# Shaping an antibody Fv against a putative Se/S carrier domain

The target was a putative Se/S carrier protein-like domain-containing protein from *Slackia heliotrinireducens*, possibly just one domain of it.

Target sequence: MKLFKRSEGTKETLFVTFDTTTDALSFKAHAQSLGLEGKLGMIPRSLSADCGMAWEEPDRNEERLVEAIRSEGEGCHGPHRI

Starting Fv: VH: QVQLQESGPGLVAPSQSLSITCTVSGFSLTSRRVNWVRQPPGKGLEWLGMIDKGGSTTYNSALKSRLSISKDNSKSQVFLKMNSLHTDDTARYYCARIVAGAFLYWGQGTTLTVSS VL: DIVLTQSPASLSASVGETVTITCRASGNLNGLVAWYQQKQGKSPQLLVYSASYLLDGVPSRFSGSGSGTQYSLKINSLQPEDFGSYYCQHYKNLRTTFGGGTKLEIK

Folding the sequences together gives this model.
Amino acid sequence: MKLFKRSEGTKETLFVTFDTTTDALSFKAHAQSLGLEGKLGMIPRSLSADCGMAWEEPDRNEERLVEAIRSEGEGCHGPHRI
Amino acid sequence: QVQLQESGPGLVAPSQSLSITCTVSGFSLTSRRVNWVRQPPGKGLEWLGMIDKGGSTTYNSALKSRLSISKDNSKSQVFLKMNSLHTDDTARYYCARIVAGAFLYWGQGTTLTVSS
Amino acid sequence: DIVLTQSPASLSASVGETVTITCRASGNLNGLVAWYQQKQGKSPQLLVYSASYLLDGVPSRFSGSGSGTQYSLKINSLQPEDFGSYYCQHYKNLRTTFGGGTKLEIK
Repeated sequence: MKLFKRSEGTKETLFVTFDTTTDALSFKAHAQSLGLEGKLGMIPRSLSADCGMAWEEPDRNEERLVEAIRSEGEGCHGPHRI
Repeated sequence: QVQLQESGPGLVAPSQSLSITCTVSGFSLTSRRVNWVRQPPGKGLEWLGMIDKGGSTTYNSALKSRLSISKDNSKSQVFLKMNSLHTDDTARYYCARIVAGAFLYWGQGTTLTVSS
Repeated sequence: DIVLTQSPASLSASVGETVTITCRASGNLNGLVAWYQQKQGKSPQLLVYSASYLLDGVPSRFSGSGSGTQYSLKINSLQPEDFGSYYCQHYKNLRTTFGGGTKLEIK
């Protein structure tokens, strides 16, 4: 059973950040092959990263997103909640 | 099956140079970065630097003038060199690999003692 | 350069107690904080990555939390095997910074 409700008035979105644009594109292909629903977009201002792209994923896919990050390994980081 | 293993001289005199080798298996140096971390006896962890898959390096700014990291992709070896050793450089030296912003894989480390 | 300050530097606690170790940063870490346990004579072992994600096989009595410039590692119901040193770490732009460490001693 789920212990917590959706964030109280905060976004229910997870983000992944990247070292390079190539890492972001590689992650996109990997995430899509795993059936994740997210997309690459402009990095949210609150994350303040040098790479201008972030992957945005619905919170409901957290477990699969974590595995995707782990399996890509080196150049992708997160998940982040904002 | 990802493994990293350090080997080095063990004991070196002050003002001499250090050369430590990290031998890796279970991944290719053409596709992964390797980092160096040291730990003086009884003290904390200090990141030394990193070599990227293409051979570019990034160093701890406080130590940059004395450090050189290089590699031989075909031998699966990464090399740490440090010049002008001081007794304060006595430490266990690790090579390690980042996954998701964290060091998941560590070697067992090799101890360097700098003593006259 | 980001500076990580861990507190306390050392901590004594009894088996069964709950302890919290903190890591404060000189700048926003955006949740990219990892925690390590190191037993004497051994390599560091990853416990938590991205602030709150437990590595598979790490006991559920460990938990990480925090945001911005302040992060914590909590150990519920402390066990004898939890004795050792703990480090926080941050990674950004191909650079790594470690906290100064916390020695956890069992009373």

The site comprised a helix bearing Glu62, Val66 and Arg70, the loop from Gly73 to Arg81, and patches around Asp19 and Asp50. Target residues appear without a prefix, while H: and L: mark the antibody's heavy and light chains, each numbered sequentially.

All structures and mutation effects here were computed rather than measured. Each mutant was made from, and compared with, the best design so far, called the incumbent.

## The helix edge and the third loops

H:serine 31 to asparagine with L:tyrosine 53 to lysine was a probable impairment. H:Ser31, in CDR-H1, had only grazed Glu74, whereas L:Tyr53, in CDR-L2, had hydrogen-bonded to Glu62 and packed against Glu62, Val66 and Pro79. The mutant could not be placed reliably. Lysine might pair with glutamate, but it lacks a flat face for valine and proline, a plausible cost.

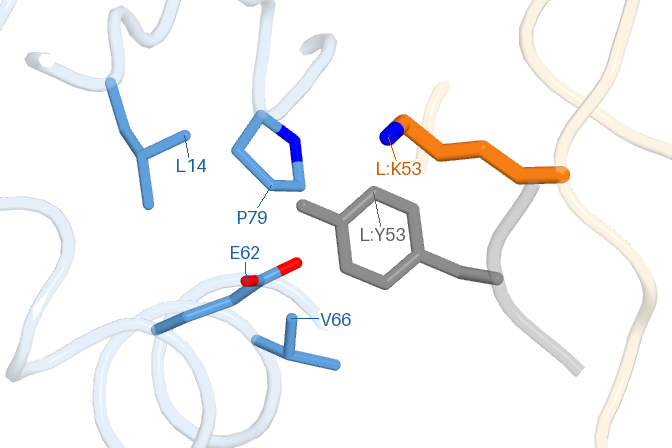
L:tyrosine 53 to lysine near Leu14, Glu62, Val66 and Pro79, with the old side chain gray, the new one orange and target residues blue. The close-ups each come from a single predicted structure, whose polar contacts are dashed; the description keeps to bonds found in a majority of the models.

The predicted binding call for H:isoleucine 98 to threonine with L:leucine 94 to methionine was a gain. Neither residue at H:98, in CDR-H3, touched the target consistently, and methionine in CDR-L3 lay against Asp19 as leucine had. A backbone hydrogen bond to His77 shifted from H:Gly101 to H:Ala100, while L:Asn30 and L:Asn93 stopped packing against Leu47 and Asp50, respectively. These contacts did not clearly explain the gain. Both mutations were kept.

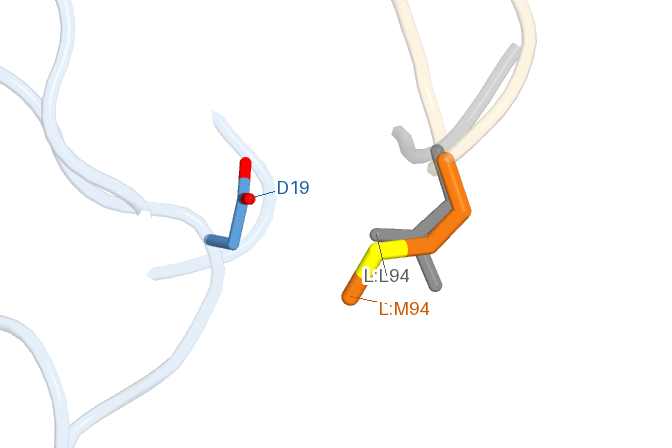
L:leucine 94 to methionine beside Asp19.

With H:alanine 100 to phenylalanine, predicted binding deteriorated sharply. Alanine's backbone had bonded to His77, and the mutant had no dependable pose. A loop that approaches closely enough to use its backbone probably leaves little room for a ring.

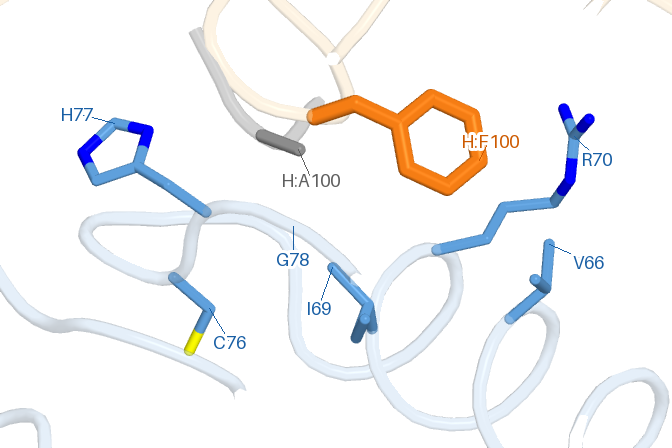
H:alanine 100 to phenylalanine among Val66, Ile69, Arg70, Cys76, His77 and Gly78.

L:asparagine 93 to isoleucine was a probable severe impairment. Asparagine, in CDR-L3, had only brushed Asp50, yet its replacement left the docking uncertain. A branched hydrocarbon may be a poor neighbor for a carboxylate, which favors water or hydrogen-bond donors.

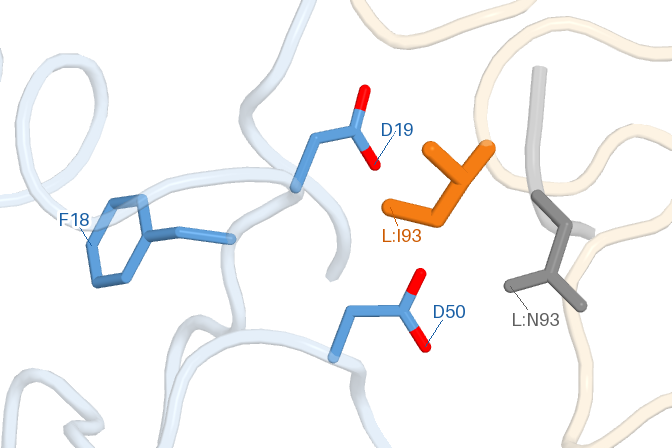
L:asparagine 93 to isoleucine near Phe18, Asp19 and Asp50.

## The acidic patch and the light-chain face

The computed call for H:arginine 33 to asparagine was a large loss. From CDR-H1, arginine had formed salt bridges with Asp19, Asp23 and Glu74 and packed against Glu74. No trustworthy pose emerged for the mutant. Short, neutral asparagine presumably could neither span this acidic cluster nor offset its charge.

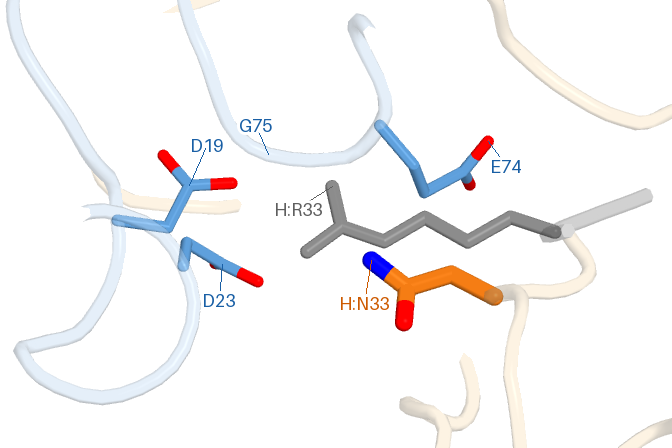
H:arginine 33 to asparagine near Asp19, Asp23, Glu74 and Gly75.

With H:serine 31 to valine and L:tyrosine 53 to phenylalanine, modelled binding declined. Valine skimmed Glu74 much as serine had. Phenylalanine preserved the ring's packing but, lacking a hydroxyl, lost the hydrogen bond to Glu62. Elsewhere, H:Arg32 gained a bond to the Glu72 backbone and H:Arg33 lost its bridge to Asp23. The missing hydroxyl was a likely cause, though it was not tested alone.

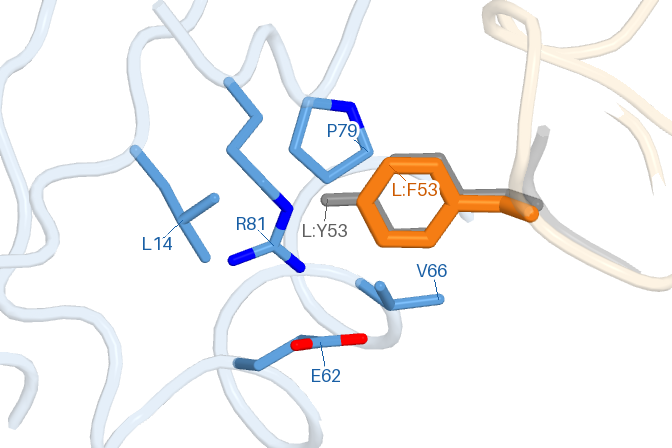
L:tyrosine 53 to phenylalanine near Leu14, Glu62, Val66, Pro79 and Arg81.

L:leucine 32 to isoleucine was a probable improvement. Both isomers packed against His77 and His80 from CDR-L1, but now L:Asn30 also packed against Ser48 and L:Ser50 hydrogen-bonded to the Pro79 backbone. Branching nearer the main chain may have seated the light chain better, outweighing the salt bridges that H:Arg33 and H:Lys53 lost with Asp23. This mutant became the incumbent.

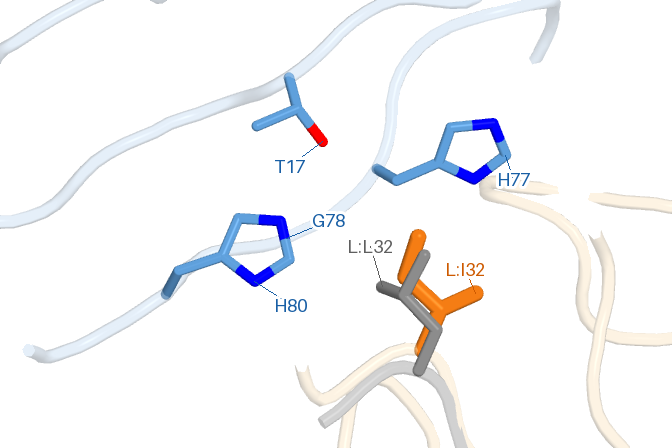
L:leucine 32 to isoleucine near Thr17, His77, Gly78 and His80.

The predicted call for L:methionine 94 to asparagine was a heavy loss. Methionine had rested against Asp19, which asparagine scarcely reached. Although its partner was charged, this position seemed to need the nonpolar bulk that leucine and methionine shared.

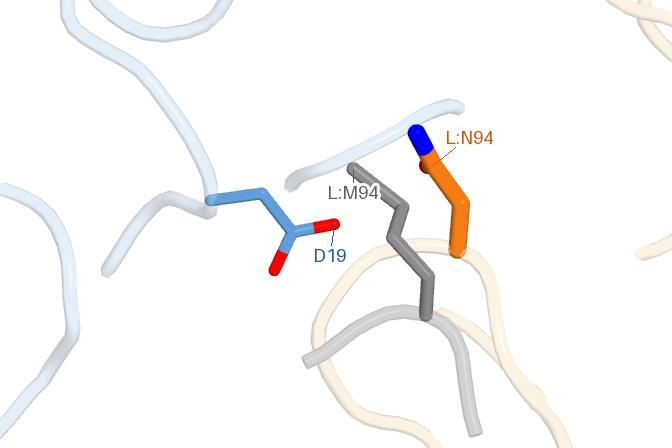
L:methionine 94 to asparagine beside Asp19.

With L:serine 50 to tryptophan and L:tyrosine 53 to histidine, expected binding fell steeply, and the pose became unreliable. Serine, in CDR-L2, had nestled against Gly78 and bonded to the Pro79 backbone. Tryptophan may have crowded that close approach, and histidine may have fallen short of Glu62, but their effects could not be separated.

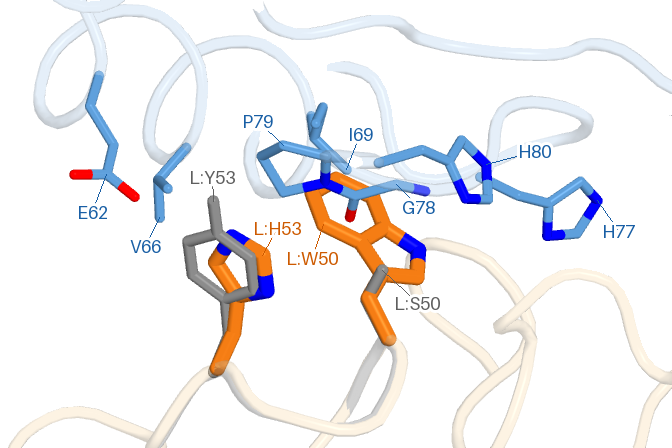
L:serine 50 to tryptophan and L:tyrosine 53 to histidine, laid onto the earlier design's pose near Glu62, Val66, Ile69 and His77 through His80.

L:aspartate 56 to asparagine was a probable wash. The CDR-L2 salt bridge with Arg70 dwindled to a glancing contact, while L:Asn30 traded packing against Ser48 for a hydrogen bond to it. Salt bridges exposed to water often contribute little, which may have been the case here. The incumbent stayed.

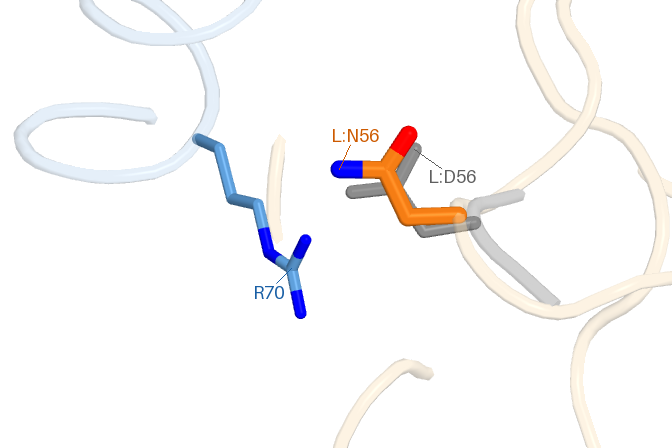
L:aspartate 56 to asparagine beside Arg70.

## The heavy-chain loops and their light-chain neighbors

The computed call for H:serine 56 to glycine with H:threonine 98 to leucine was a large loss. H:56, in CDR-H2, had no lasting target contact either way, and leucine merely grazed Glu74. H:Arg33 regained Asp23 and L:Tyr49 packed against Arg70, but the hydrogen bonds from H:Ala100 to His77 and L:Ser50 to Pro79 vanished. Extra bulk at H:98 or a more flexible CDR-H2 may have shifted the fit.

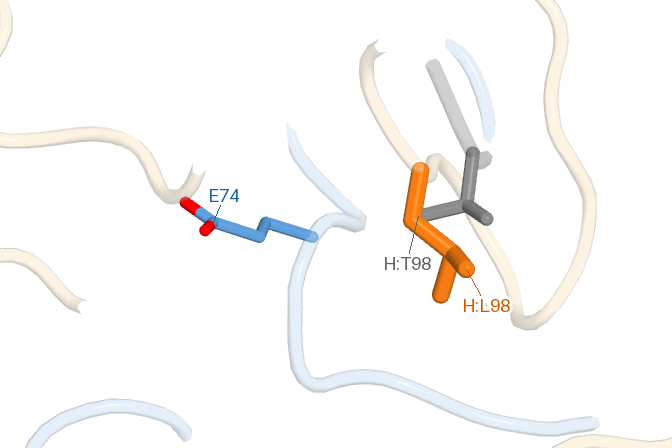
H:threonine 98 to leucine beside Glu74.

With H:serine 31 to leucine and H:threonine 98 to tryptophan, predicted binding deteriorated badly. Neither original residue had held the target firmly, so lost side-chain contacts could not explain why no convincing pose remained. Tryptophan may have distorted the base of CDR-H3, though leucine could have contributed.

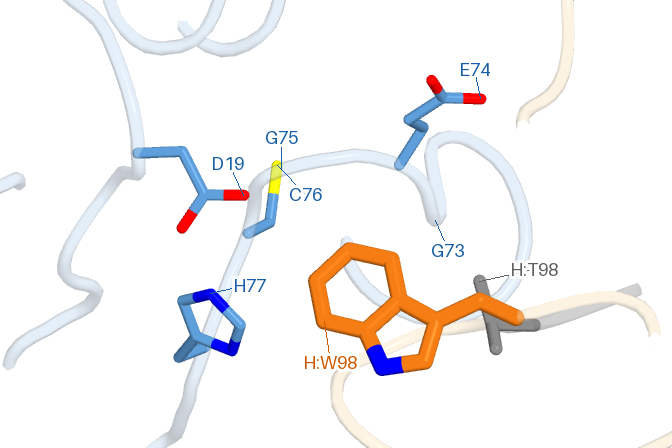
H:threonine 98 to tryptophan near Asp19 and Gly73 through His77.

L:tyrosine 53 to aspartate with L:asparagine 93 to methionine was a probable major impairment, again without a dependable pose. Aspartate removed the ring and would have put negative charge near Glu62. Methionine replaced a polar group beside Asp50, echoing the earlier isoleucine. Either could have been costly.

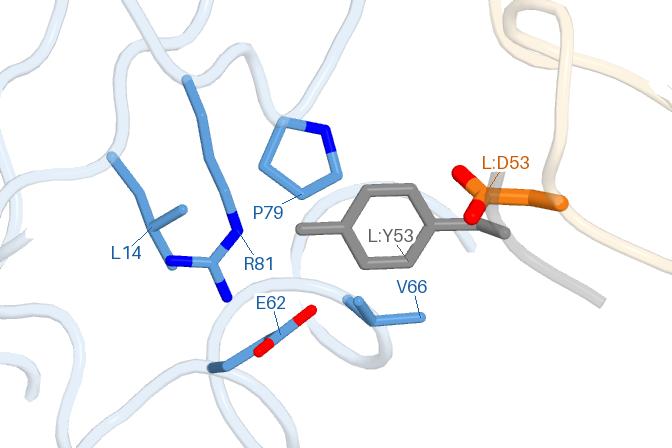
L:tyrosine 53 to aspartate near Leu14, Glu62, Val66, Pro79 and Arg81.

The predicted call for H:serine 31 to histidine with H:valine 99 to threonine was a loss. Histidine still only skimmed Glu74. In CDR-H3, threonine exchanged valine's packing against Arg70 for a hydrogen bond to its backbone. H:Arg33 recovered Asp23, but the H:Ala100 bond to His77, the L:Ser50 bond to Pro79 and the L:Asn30 packing against Ser48 disappeared. The new polar contacts apparently did not compensate.

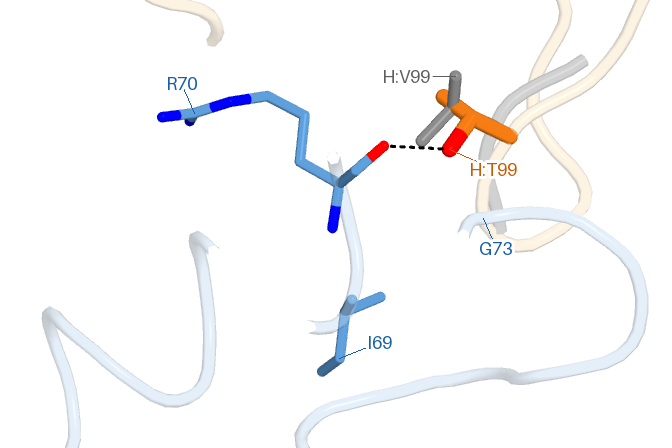
H:valine 99 to threonine near Ile69, Arg70 and Gly73.

## Around the rim of the site

With L:asparagine 30 to serine, modelled binding held steady, and the incumbent remained. This CDR-L1 position kept its hydrogen bonds to the Ser48 backbone and, through its own backbone, to His80, while its packing moved from Ser48 to Leu47. Either small polar residue seemed adequate. L:Asp56 lost its bridge to Arg70, again without evident cost.

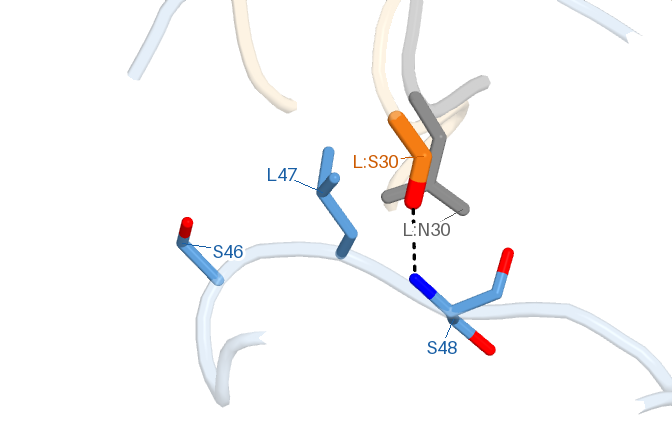
L:asparagine 30 to serine near Ser46, Leu47 and Ser48.

H:valine 99 to phenylalanine with L:tyrosine 53 to leucine was a probable severe impairment. Phenylalanine still packed against Arg70, but leucine gave up tyrosine's contacts with Glu62 and Val66 and only brushed Gly78 and Pro79. H:Ala100 lost its bond to His77, and packing by L:Ile32 against His80 and L:Ser50 against Gly78 also went. Together, the mutations appeared to loosen the hold on this target loop.

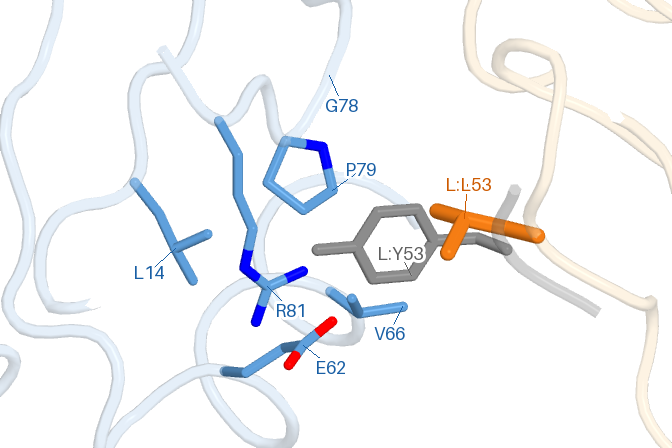
L:tyrosine 53 to leucine near Leu14, Glu62, Val66, Gly78, Pro79 and Arg81.

The computed call for H:serine 31 to isoleucine with L:asparagine 93 to serine was a gain. Isoleucine stayed marginal to Glu74, while the new serine hydrogen-bonded to Asp50, which asparagine had only brushed. A compact hydroxyl donor suits a carboxylate, making this the more visible explanation, although neither mutation was tested alone. Both were kept.

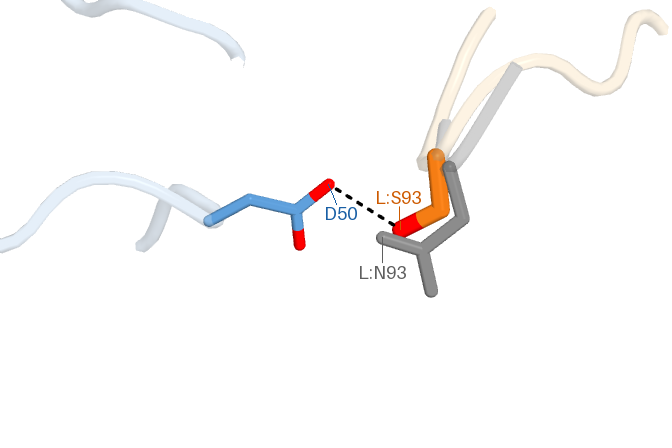
L:asparagine 93 to serine beside Asp50.

## What the target favored

That last mutant was the best overall, carrying H:Ile31, H:Thr98, L:Ile32, L:Ser93 and L:Met94. It was predicted to bind far better than the starting Fv, with moderate confidence in the modelled interface.

Final Fv: VH: QVQLQESGPGLVAPSQSLSITCTVSGFSLTIRRVNWVRQPPGKGLEWLGMIDKGGSTTYNSALKSRLSISKDNSKSQVFLKMNSLHTDDTARYYCARTVAGAFLYWGQGTTLTVSS VL: DIVLTQSPASLSASVGETVTITCRASGNLNGIVAWYQQKQGKSPQLLVYSASYLLDGVPSRFSGSGSGTQYSLKINSLQPEDFGSYYCQHYKSMRTTFGGGTKLEIK

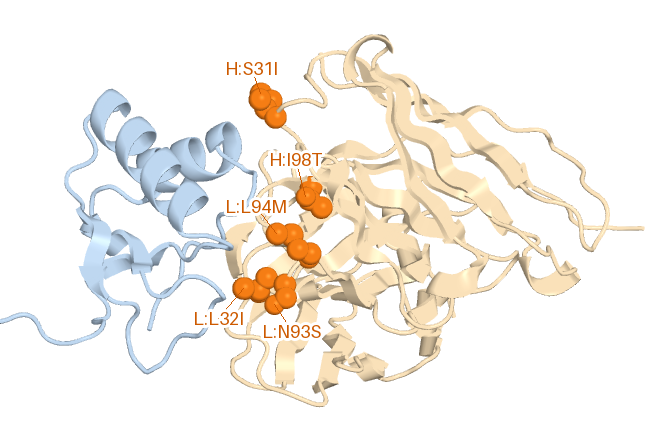
The final complex, with the target pale blue, the binder pale orange and side chains that differ from the start as orange spheres.

The predictions favored a long, positive side chain at H:33 for Asp19 and Glu74, and tyrosine at L:53, offering a ring to Val66 and Pro79 and a hydroxyl to Glu62. Along the loop from His77 to His80, they favored isoleucine at L:32 and small residues at H:100 and L:50. The preferred design also had valine at H:99 against Arg70, a small donor at L:93 for Asp50, and nonpolar bulk at L:94 against Asp19. L:Tyr91 bonded to Asp19 and packed against His77, but was never varied.

L:30 and L:56 tolerated conservative changes, and the role of H:31 remained unresolved. The predictions argued against removing the charge at H:33, placing a hydrophobic residue at L:93, shortening L:94 to a polar residue, or adding a ring at H:100. On the weaker evidence of paired mutations, they also disfavored replacing L:Tyr53 or putting large aromatics at H:98, H:99 or L:50.